Side-chain swaps in a nanobody directed at a DUF1064 protein

The target was a DUF1064 domain-containing protein, possibly represented here by a single domain. Its site consisted mainly of β-strands and adjoining loops, with hydrophobic side chains lying among charged and polar ones.

Target sequence: MRANTLLALGRLKPGQMNKTETAYRDHLRALKAAGEVLDFRFEAITLKLAQDLRYTPDFFVLKPDGSIEFHEVKGSRAIFRDDAKAKCKMCAQLNQWATLIVVYPRRKKDGGGWEYETFEPSNLW

Starting nanobody (VHH) sequence: DVQLVESGGGLVQPGGSLRLSCAASGRTSSIKATGWFRQAPGKAREFVVAISGDVQLNDAVSLEGRFTISRDNAKNTVYLQINSLRPEDTAVYYCASARGLSFFLIPAEDFYDYWGQGTLVTVSS

Predicted complex (target, then binder):
Amino acid sequence: MRANTLLALGRLKPGQMNKTETAYRDHLRALKAAGEVLDFRFEAITLKLAQDLRYTPDFFVLKPDGSIEFHEVKGSRAIFRDDAKAKCKMCAQLNQWATLIVVYPRRKKDGGGWEYETFEPSNLW
Amino acid sequence: DVQLVESGGGLVQPGGSLRLSCAASGRTSSIKATGWFRQAPGKAREFVVAISGDVQLNDAVSLEGRFTISRDNAKNTVYLQINSLRPEDTAVYYCASARGLSFFLIPAEDFYDYWGQGTLVTVSS
Repeated sequence: MRANTLLALGRLKPGQMNKTETAYRDHLRALKAAGEVLDFRFEAITLKLAQDLRYTPDFFVLKPDGSIEFHEVKGSRAIFRDDAKAKCKMCAQLNQWATLIVVYPRRKKDGGGWEYETFEPSNLW
Repeated sequence: DVQLVESGGGLVQPGGSLRLSCAASGRTSSIKATGWFRQAPGKAREFVVAISGDVQLNDAVSLEGRFTISRDNAKNTVYLQINSLRPEDTAVYYCASARGLSFFLIPAEDFYDYWGQGTLVTVSS
């Protein structure tokens, strides 16, 4: 295996990143350099939610403790619509081996950075 | 030991579709992931897509959206559906299986423990 195979998995080809996703990728790169994230990949995993219903989270993230997170990037809370929320809820319920986190940018006026919303599996099942 | 046999290759027209099968036999309970690779004439073998459980594992080839992987546990068979075939899809397609799972090493040939002998797909020009 070529050493570049792992690097290629984080590349900018098909499934191109929008501006917000690109900014978040840069944030993840900084976290990786700081040792707070071990690795991450853009759109690396497609999950089956139901017959003929699939979901590909924006980022697959490996944490230092070995835990796995899916990070879904949205430009604002206002664009995070009910159909996308339903997919995230289904994903969190069906894939409890990972944690689904929705990520929103903070405006520079509000101090910049990122806000996080974790989607938990239902306790009523 | 595990034996893998590909089938379903053949000559097809551009724009057509083809479903490849990878039938596994032997100690199949040891398989954690199954992937498809392809090798076009004169080129290095490249990763297409893989599956582990209900999780599809993508790279550049599969991110185009023309490749869908699925499995039938009752038949110990993994399928690769290829749609909108193009002349550049002409290749020998290999299935491979791994006893371990690593989301970051899945595209690497060395990760896989067992290999089929390949099935030829020819897309007429």

All structures were modelled, and every binding effect is a prediction rather than a measurement. Residues are numbered sequentially along each chain, not by an antibody scheme. Each variant was made from, and compared with, the best design so far, called the reference.

In the starting model, binder residues D54 to N58 of CDR2 ran alongside target residues A44 to K48, with backbone hydrogen bonds from binder Q56 to target T46 and from binder N58 to target A44. In CDR3, F103 rested against target I45, F60 and W97, and F104 against target D39, F40, R41, F60 and L62. Framework residue L63 touched target E43.

Against the reference, the CDR2 swap D59I was predicted to bind worse. Binder D59 had no stable contact with the target, and the variant could not be placed on the target reliably, so contacts did not explain the loss. An aspartate beside the paired segment may help to maintain its shape or solvation in a way that isoleucine cannot.

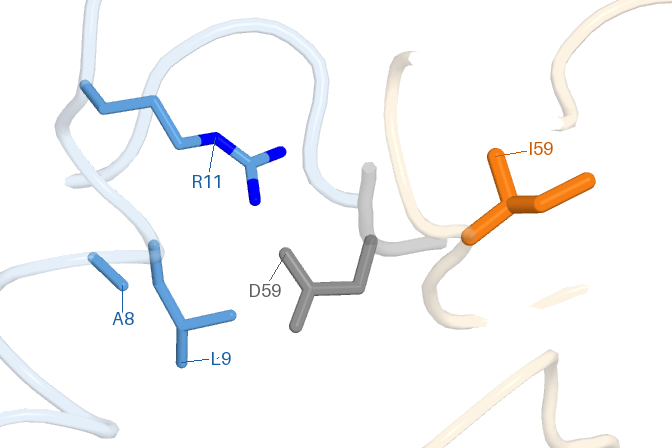
D59I is overlaid on the earlier design's pose, with the old side chain in gray, the new one in orange and target A8, L9 and R11 in blue. Only one of the repeated predictions is pictured each time, with dashes for its possible hydrogen bonds; the description keeps to bonds found in a majority of the models.

N58F and D59K in CDR2 were assessed with P107Q in CDR3, and the verdict was a predicted loss. Binder N58 had hydrogen-bonded to target R41, A44 and T46, whereas D59 and P107 had no persistent partners. No dependable binding arrangement emerged for the variant. Phenylalanine cannot reproduce the side-chain hydrogen bonding of asparagine, but the loss could not be assigned to any one swap.

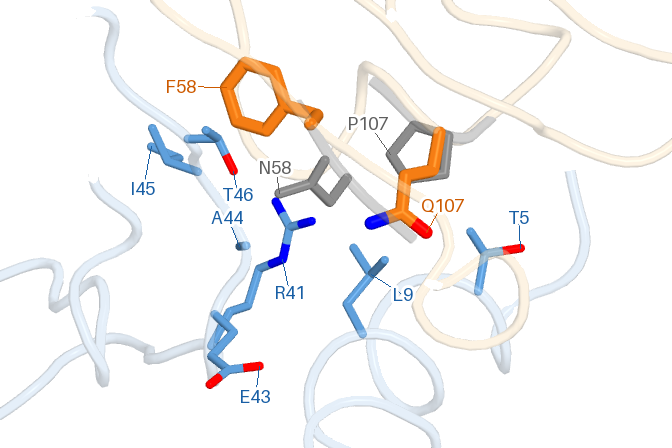
N58F and P107Q are overlaid on the earlier pose, with target residues including R41, E43, A44 and T46.

With L105P in place in CDR3, the binder was predicted to underperform the reference. L105 had not engaged the target consistently, and the variant's position was uncertain. Proline restricts the backbone and removes an amide hydrogen, which may have disturbed the presentation of the neighbouring binder residues F103 and F104.

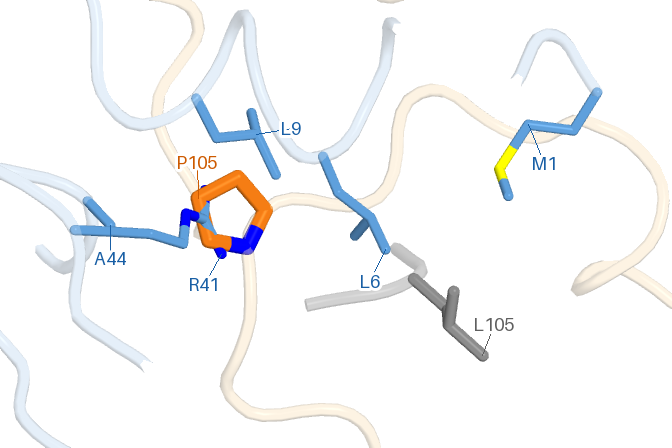
L105P is overlaid on the earlier pose, with target M1, L6, L9, R41 and A44.

The predicted affinity conferred by D54W in CDR2 roughly equalled that of the reference. Tryptophan lay against target K48, as aspartate had, and added a backbone hydrogen bond to it. Elsewhere, binder F104 gained target V61, while binder N58 lost its bond to target R41 and binder F103 lost target I45. These changes may have offset one another, and the starting design remained the reference.

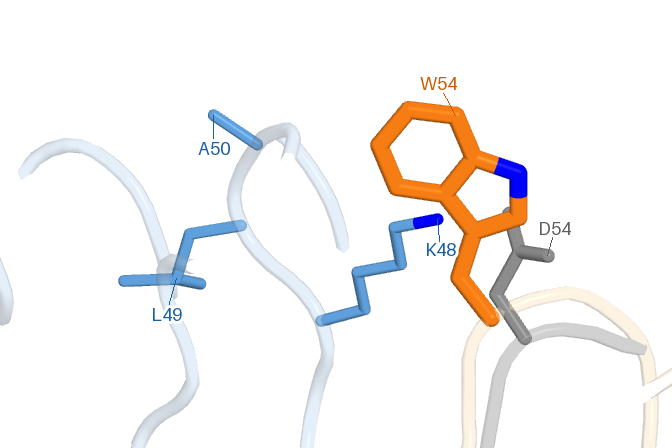
D54W is shown with target K48, L49 and A50.

Relative to the reference, I106L in CDR3 was predicted to bind better, and it was carried forward. Neither side chain made lasting contact with the target. Binder L57 gained contact with target A44, and binder N58 lost its backbone bond to target R41, but neither change clearly explained the improvement. Moving the side-chain branch away from the backbone may have let the loop settle more favourably.

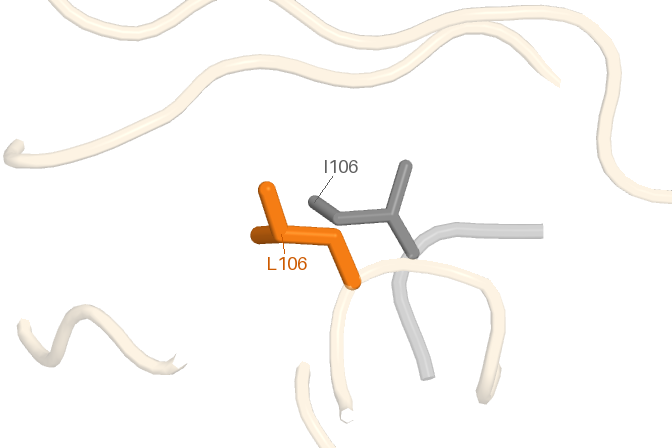
I106L is shown with no target residue close enough to be drawn.

For L57V in CDR2, the verdict was a predicted gain, and this variant became the reference. Leucine had touched target A44 and I45, whereas valine touched only I45, and binder F104 also lost target F40. The gain therefore came without added contact. Valine favours extended backbone conformations, so it plausibly suited a segment that paired with the target like a β-strand.

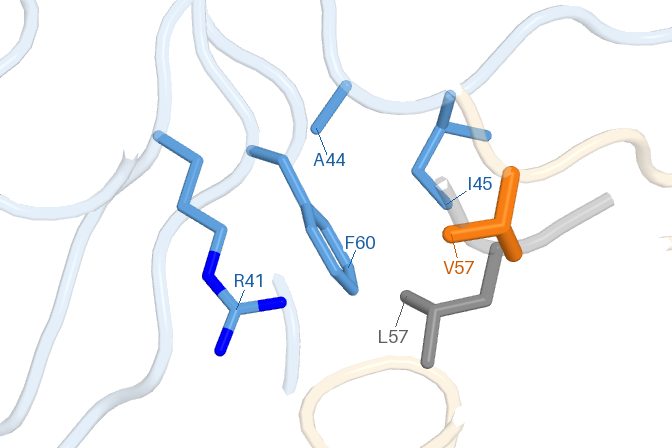
L57V is shown with target R41, A44, I45 and F60.

With D54S in place, the binder roughly matched the reference in predicted binding, and D54 was kept. In this reference, D54 both leaned on target K48 and shared a backbone hydrogen bond with it. Serine retained only the bond. Since tryptophan had also been neutral, neither size nor negative charge appeared important at this end of the CDR2 segment.

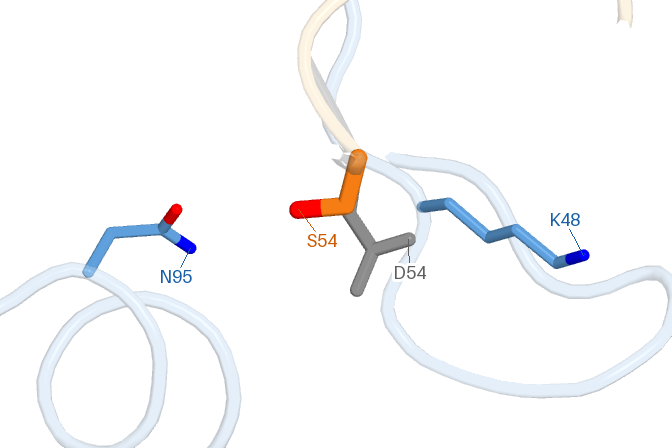
D54S is shown with target K48 and N95.

The predicted affinity conferred by V55G and N58W in CDR2, together with F104Q in CDR3, trailed that of the reference by a wide margin. Binder V55 had covered target I45 and L47, binder N58 had hydrogen-bonded to target E43, A44 and T46, and binder F104 had rested on target D39, R41, F60, V61 and L62. The variant had no convincing placement. Removing hydrophobic surface from both loops while putting a bulky ring in a polar position probably caused the loss, although the individual effects were not separable.

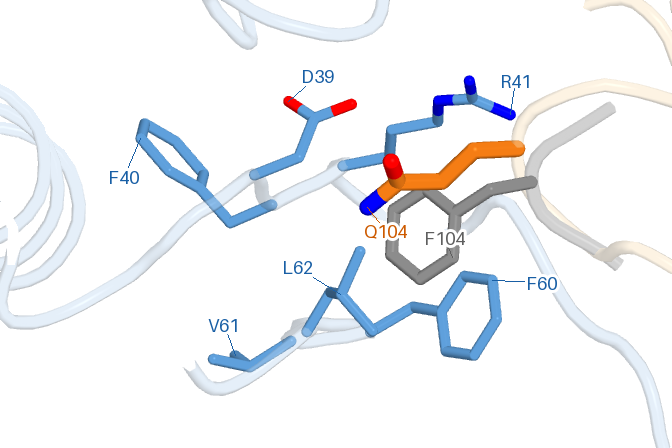
F104Q is overlaid on the earlier pose, with target D39, F40, R41, F60, V61 and L62.

Compared with the reference, the combination of Q56I, N58Q and F103L was predicted to be worse. Binder I56 preserved the backbone bond and packing with target T46, and binder Q58 kept the partners of the asparagine. Binder L103 still reached target F60 and W97 but no longer I45. A smaller, nonaromatic residue at 103 may have fitted less well, but the CDR2 swaps could also have carried a cost despite their unchanged partners.

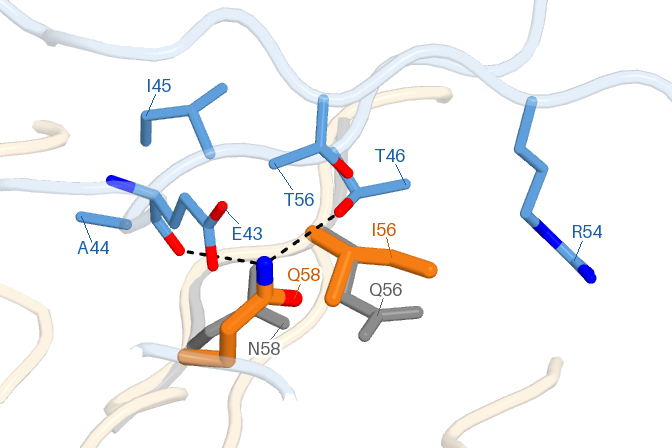
N58Q and Q56I are shown with target E43, A44, I45, T46, R54 and T56.

The verdict on D59W was a large predicted loss. Unlike aspartate, tryptophan lay against target R41. Binder V55 gained target W97, binder F104 exchanged target V61 for F40, and binder F103 lost target I45. The added contacts did not translate into better predicted binding. As with D59I, removing the aspartate may itself have been the main cost.

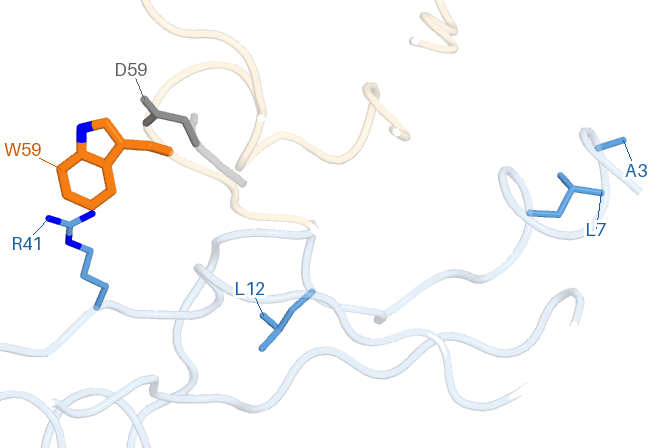
D59W is shown with target A3, L7, L12 and R41.

With F103S in place, the binder was predicted to fall far short of the reference. The phenyl ring had sat against target I45, F60 and W97, and without it the model gave no reliable bound arrangement. A small, polar serine is poorly suited to covering such a hydrophobic patch, and this single swap pointed to binder F103 as an anchor.

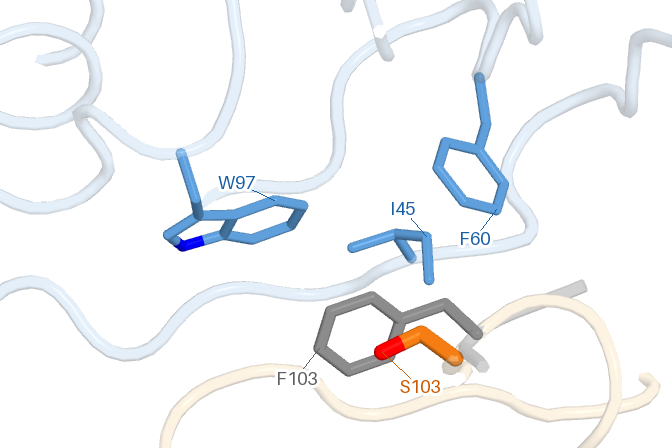
F103S is overlaid on the earlier pose, with target I45, F60 and W97.

The affinity expected from N58K, F103N and F104Y together lay far below that of the reference. The swaps altered the binder's hydrogen-bonding residue beside target E43, A44 and T46, as well as both rings around target F60. The new contacts could not be established with confidence. A polar residue at 103 might have been enough, given F103S, so the variant did not reveal whether K58 or Y104 would be tolerated alone.

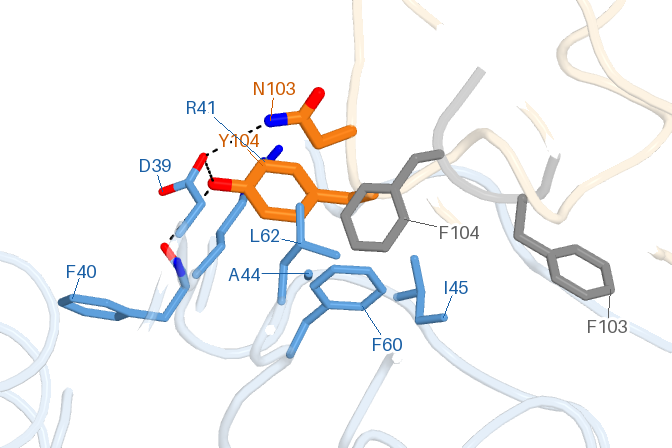
F104Y and F103N are shown with target residues including R41, I45, F60 and L62.

Against the reference, A108P in CDR3 was predicted to bind worse. Neither alanine nor proline held a contact with the target, but binder F104 lost its contact with target V61. A backbone constraint at 108 may have been transmitted along the loop to that ring.

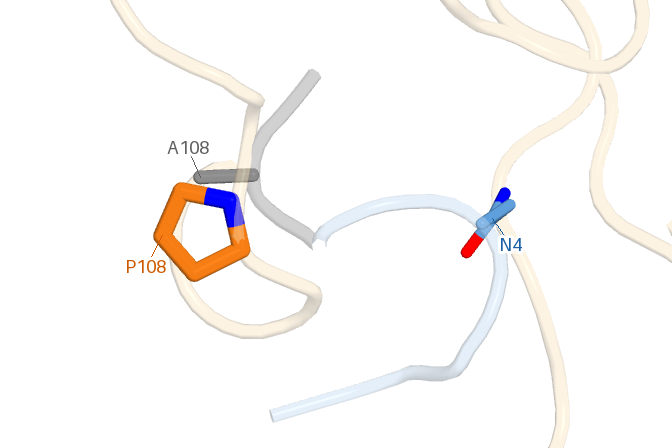
A108P is shown with target N4.

D59Y was assessed as a large predicted loss. The aspartate had no regular target partner and the tyrosine variant could not be positioned with confidence, so contacts offered no explanation. Isoleucine, tryptophan and tyrosine had now each fared poorly here, suggesting that binder position 59 favoured a small polar or acidic residue over a larger, more hydrophobic one.

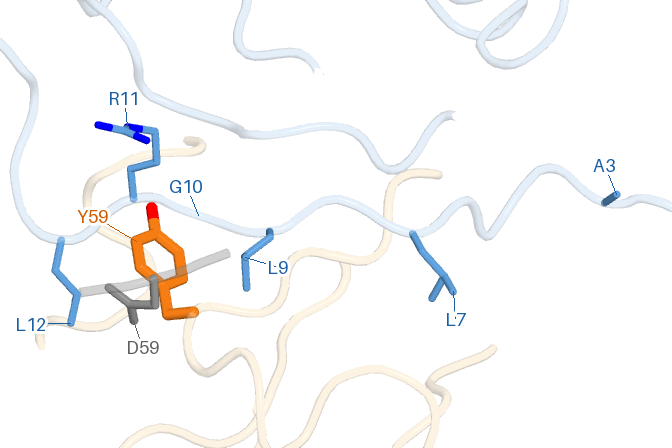
D59Y is shown with target A3, L7, L9, G10, R11 and L12.

With F104G in place, the binder was predicted to underperform the reference severely. Glycine kept the backbone hydrogen bond to target R41 but lost all of the ring's packing against target D39, R41, F60, V61 and L62. The value of this position therefore appeared to lie mainly in its side chain, although the flexibility of glycine may have added to the loss.

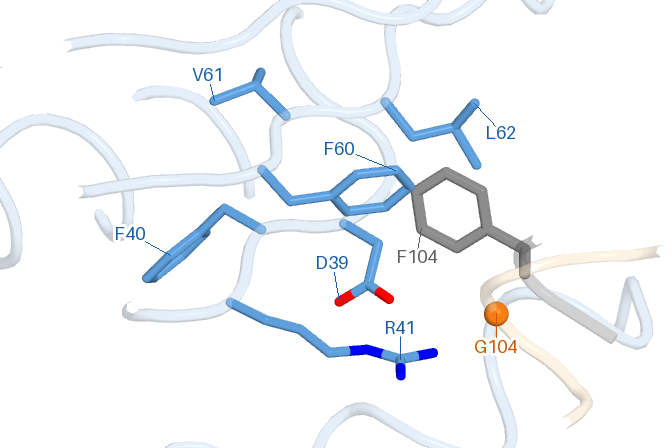
F104G is shown with target D39, F40, R41, F60, V61 and L62.

The predicted affinity conferred by the CDR3 swaps P107V, D110E and F111Y exceeded that of the reference, and all three were carried forward. Proline had only grazed target R41, whereas valine packed against it. Binder positions 110 and 111 had no stable target contact before or after, and binder F103 lost target I45. Valine may have suited the nonpolar stem of the arginine, but this variant alone could not apportion the gain.

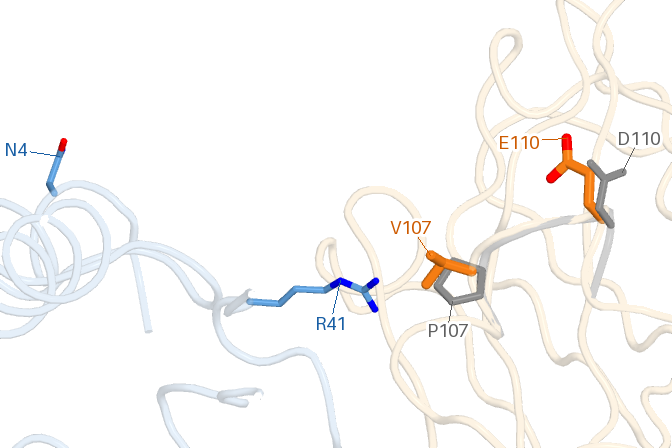
P107V and D110E are shown with target N4 and R41.

Relative to the new reference, the reversion V107P was predicted to be worse. Contact with target R41 became marginal again, while binder E110 and Y111 stayed in place. This isolated a contribution from V107, plausibly through packing on the arginine or relief of the proline's backbone constraint. Whether E110 and Y111 also helped remained unresolved.

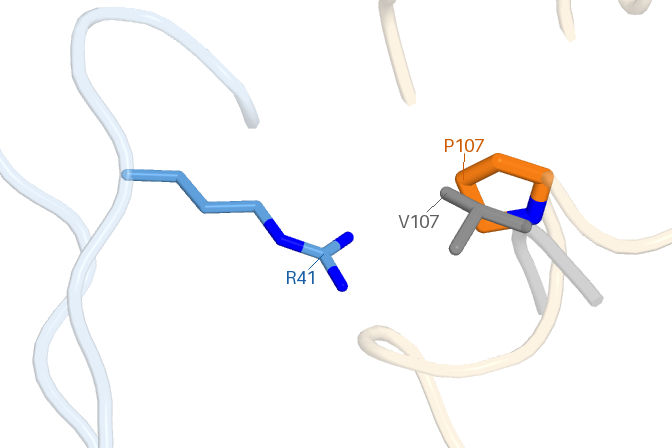
V107P is shown with target R41.

For Q56D in CDR2, the verdict was a large predicted loss. Aspartate kept the backbone bond to target T46 and formed a salt bridge with target R54, but gave up the packing against T46. Binder N58 also lost its hydrogen bonds to the target's E43 backbone and T46, along with its packing on target A44. The shorter, charged side chain may have shifted the segment, and the salt bridge apparently did not compensate.

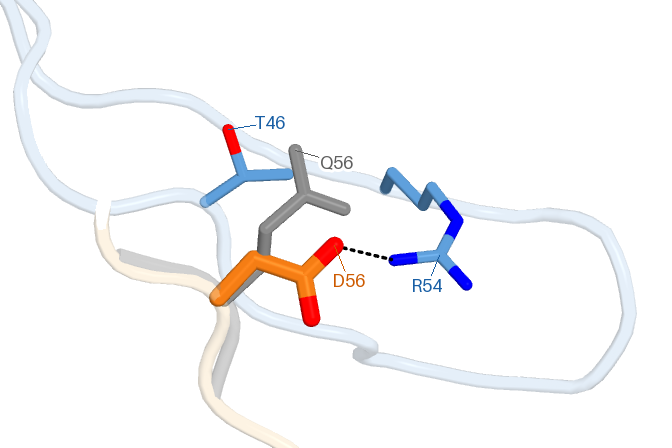
Q56D is shown with target T46 and R54.

The best design overall carried L57V, I106L, P107V, D110E and F111Y. It was predicted to bind far better than the starting nanobody, and its interface was modelled with confidence.

Final nanobody sequence: DVQLVESGGGLVQPGGSLRLSCAASGRTSSIKATGWFRQAPGKAREFVVAISGDVQVNDAVSLEGRFTISRDNAKNTVYLQINSLRPEDTAVYYCASARGLSFFLLVAEEYYDYWGQGTLVTVSS

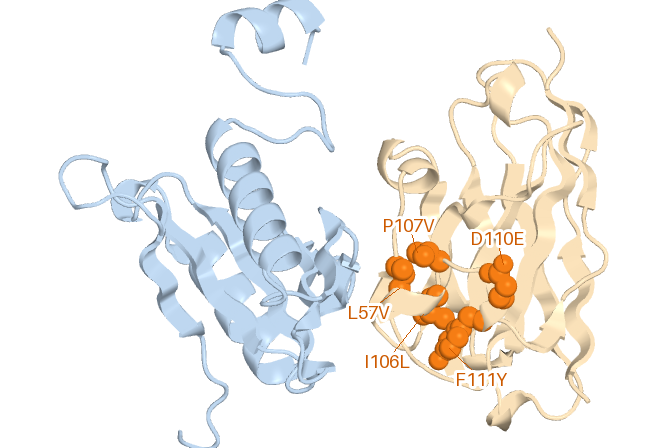
The whole final complex is shown with the target in pale blue, the binder in pale orange and the side chains that differ from the start as orange spheres.

Taken together, the predictions favoured a binder that paired its CDR2 backbone with target A44, T46 and K48 and covered the nearby hydrophobic surface with CDR3 rings. Large hydrophobic side chains appeared necessary at binder positions 103 and 104, with F103 on target F60 and W97, and F104 on target D39, R41, F60, V61, L62 and I68. Valine was preferred to proline at binder 107, beside target R41, and leucine to isoleucine at 106. In CDR2, the favoured design placed compact hydrophobic residues at 55 and 57 over target I45, a neutral glutamine at 56 against target T46, and an asparagine at 58 to hydrogen-bond with target E43, A44 and T46, although 55 and 58 were never varied alone. Binder position 54 tolerated both small and large side chains.

The predictions disfavoured stripping the ring from binder 103 or 104, placing aspartate at 56, putting proline at 105, 107 or 108, and replacing D59 with a bulky hydrophobic or aromatic residue. Preserving the CDR2 hydrogen bonds and CDR3 ring packing appeared to matter more than simply adding contacts, and residues with no stable target contact still influenced predicted binding.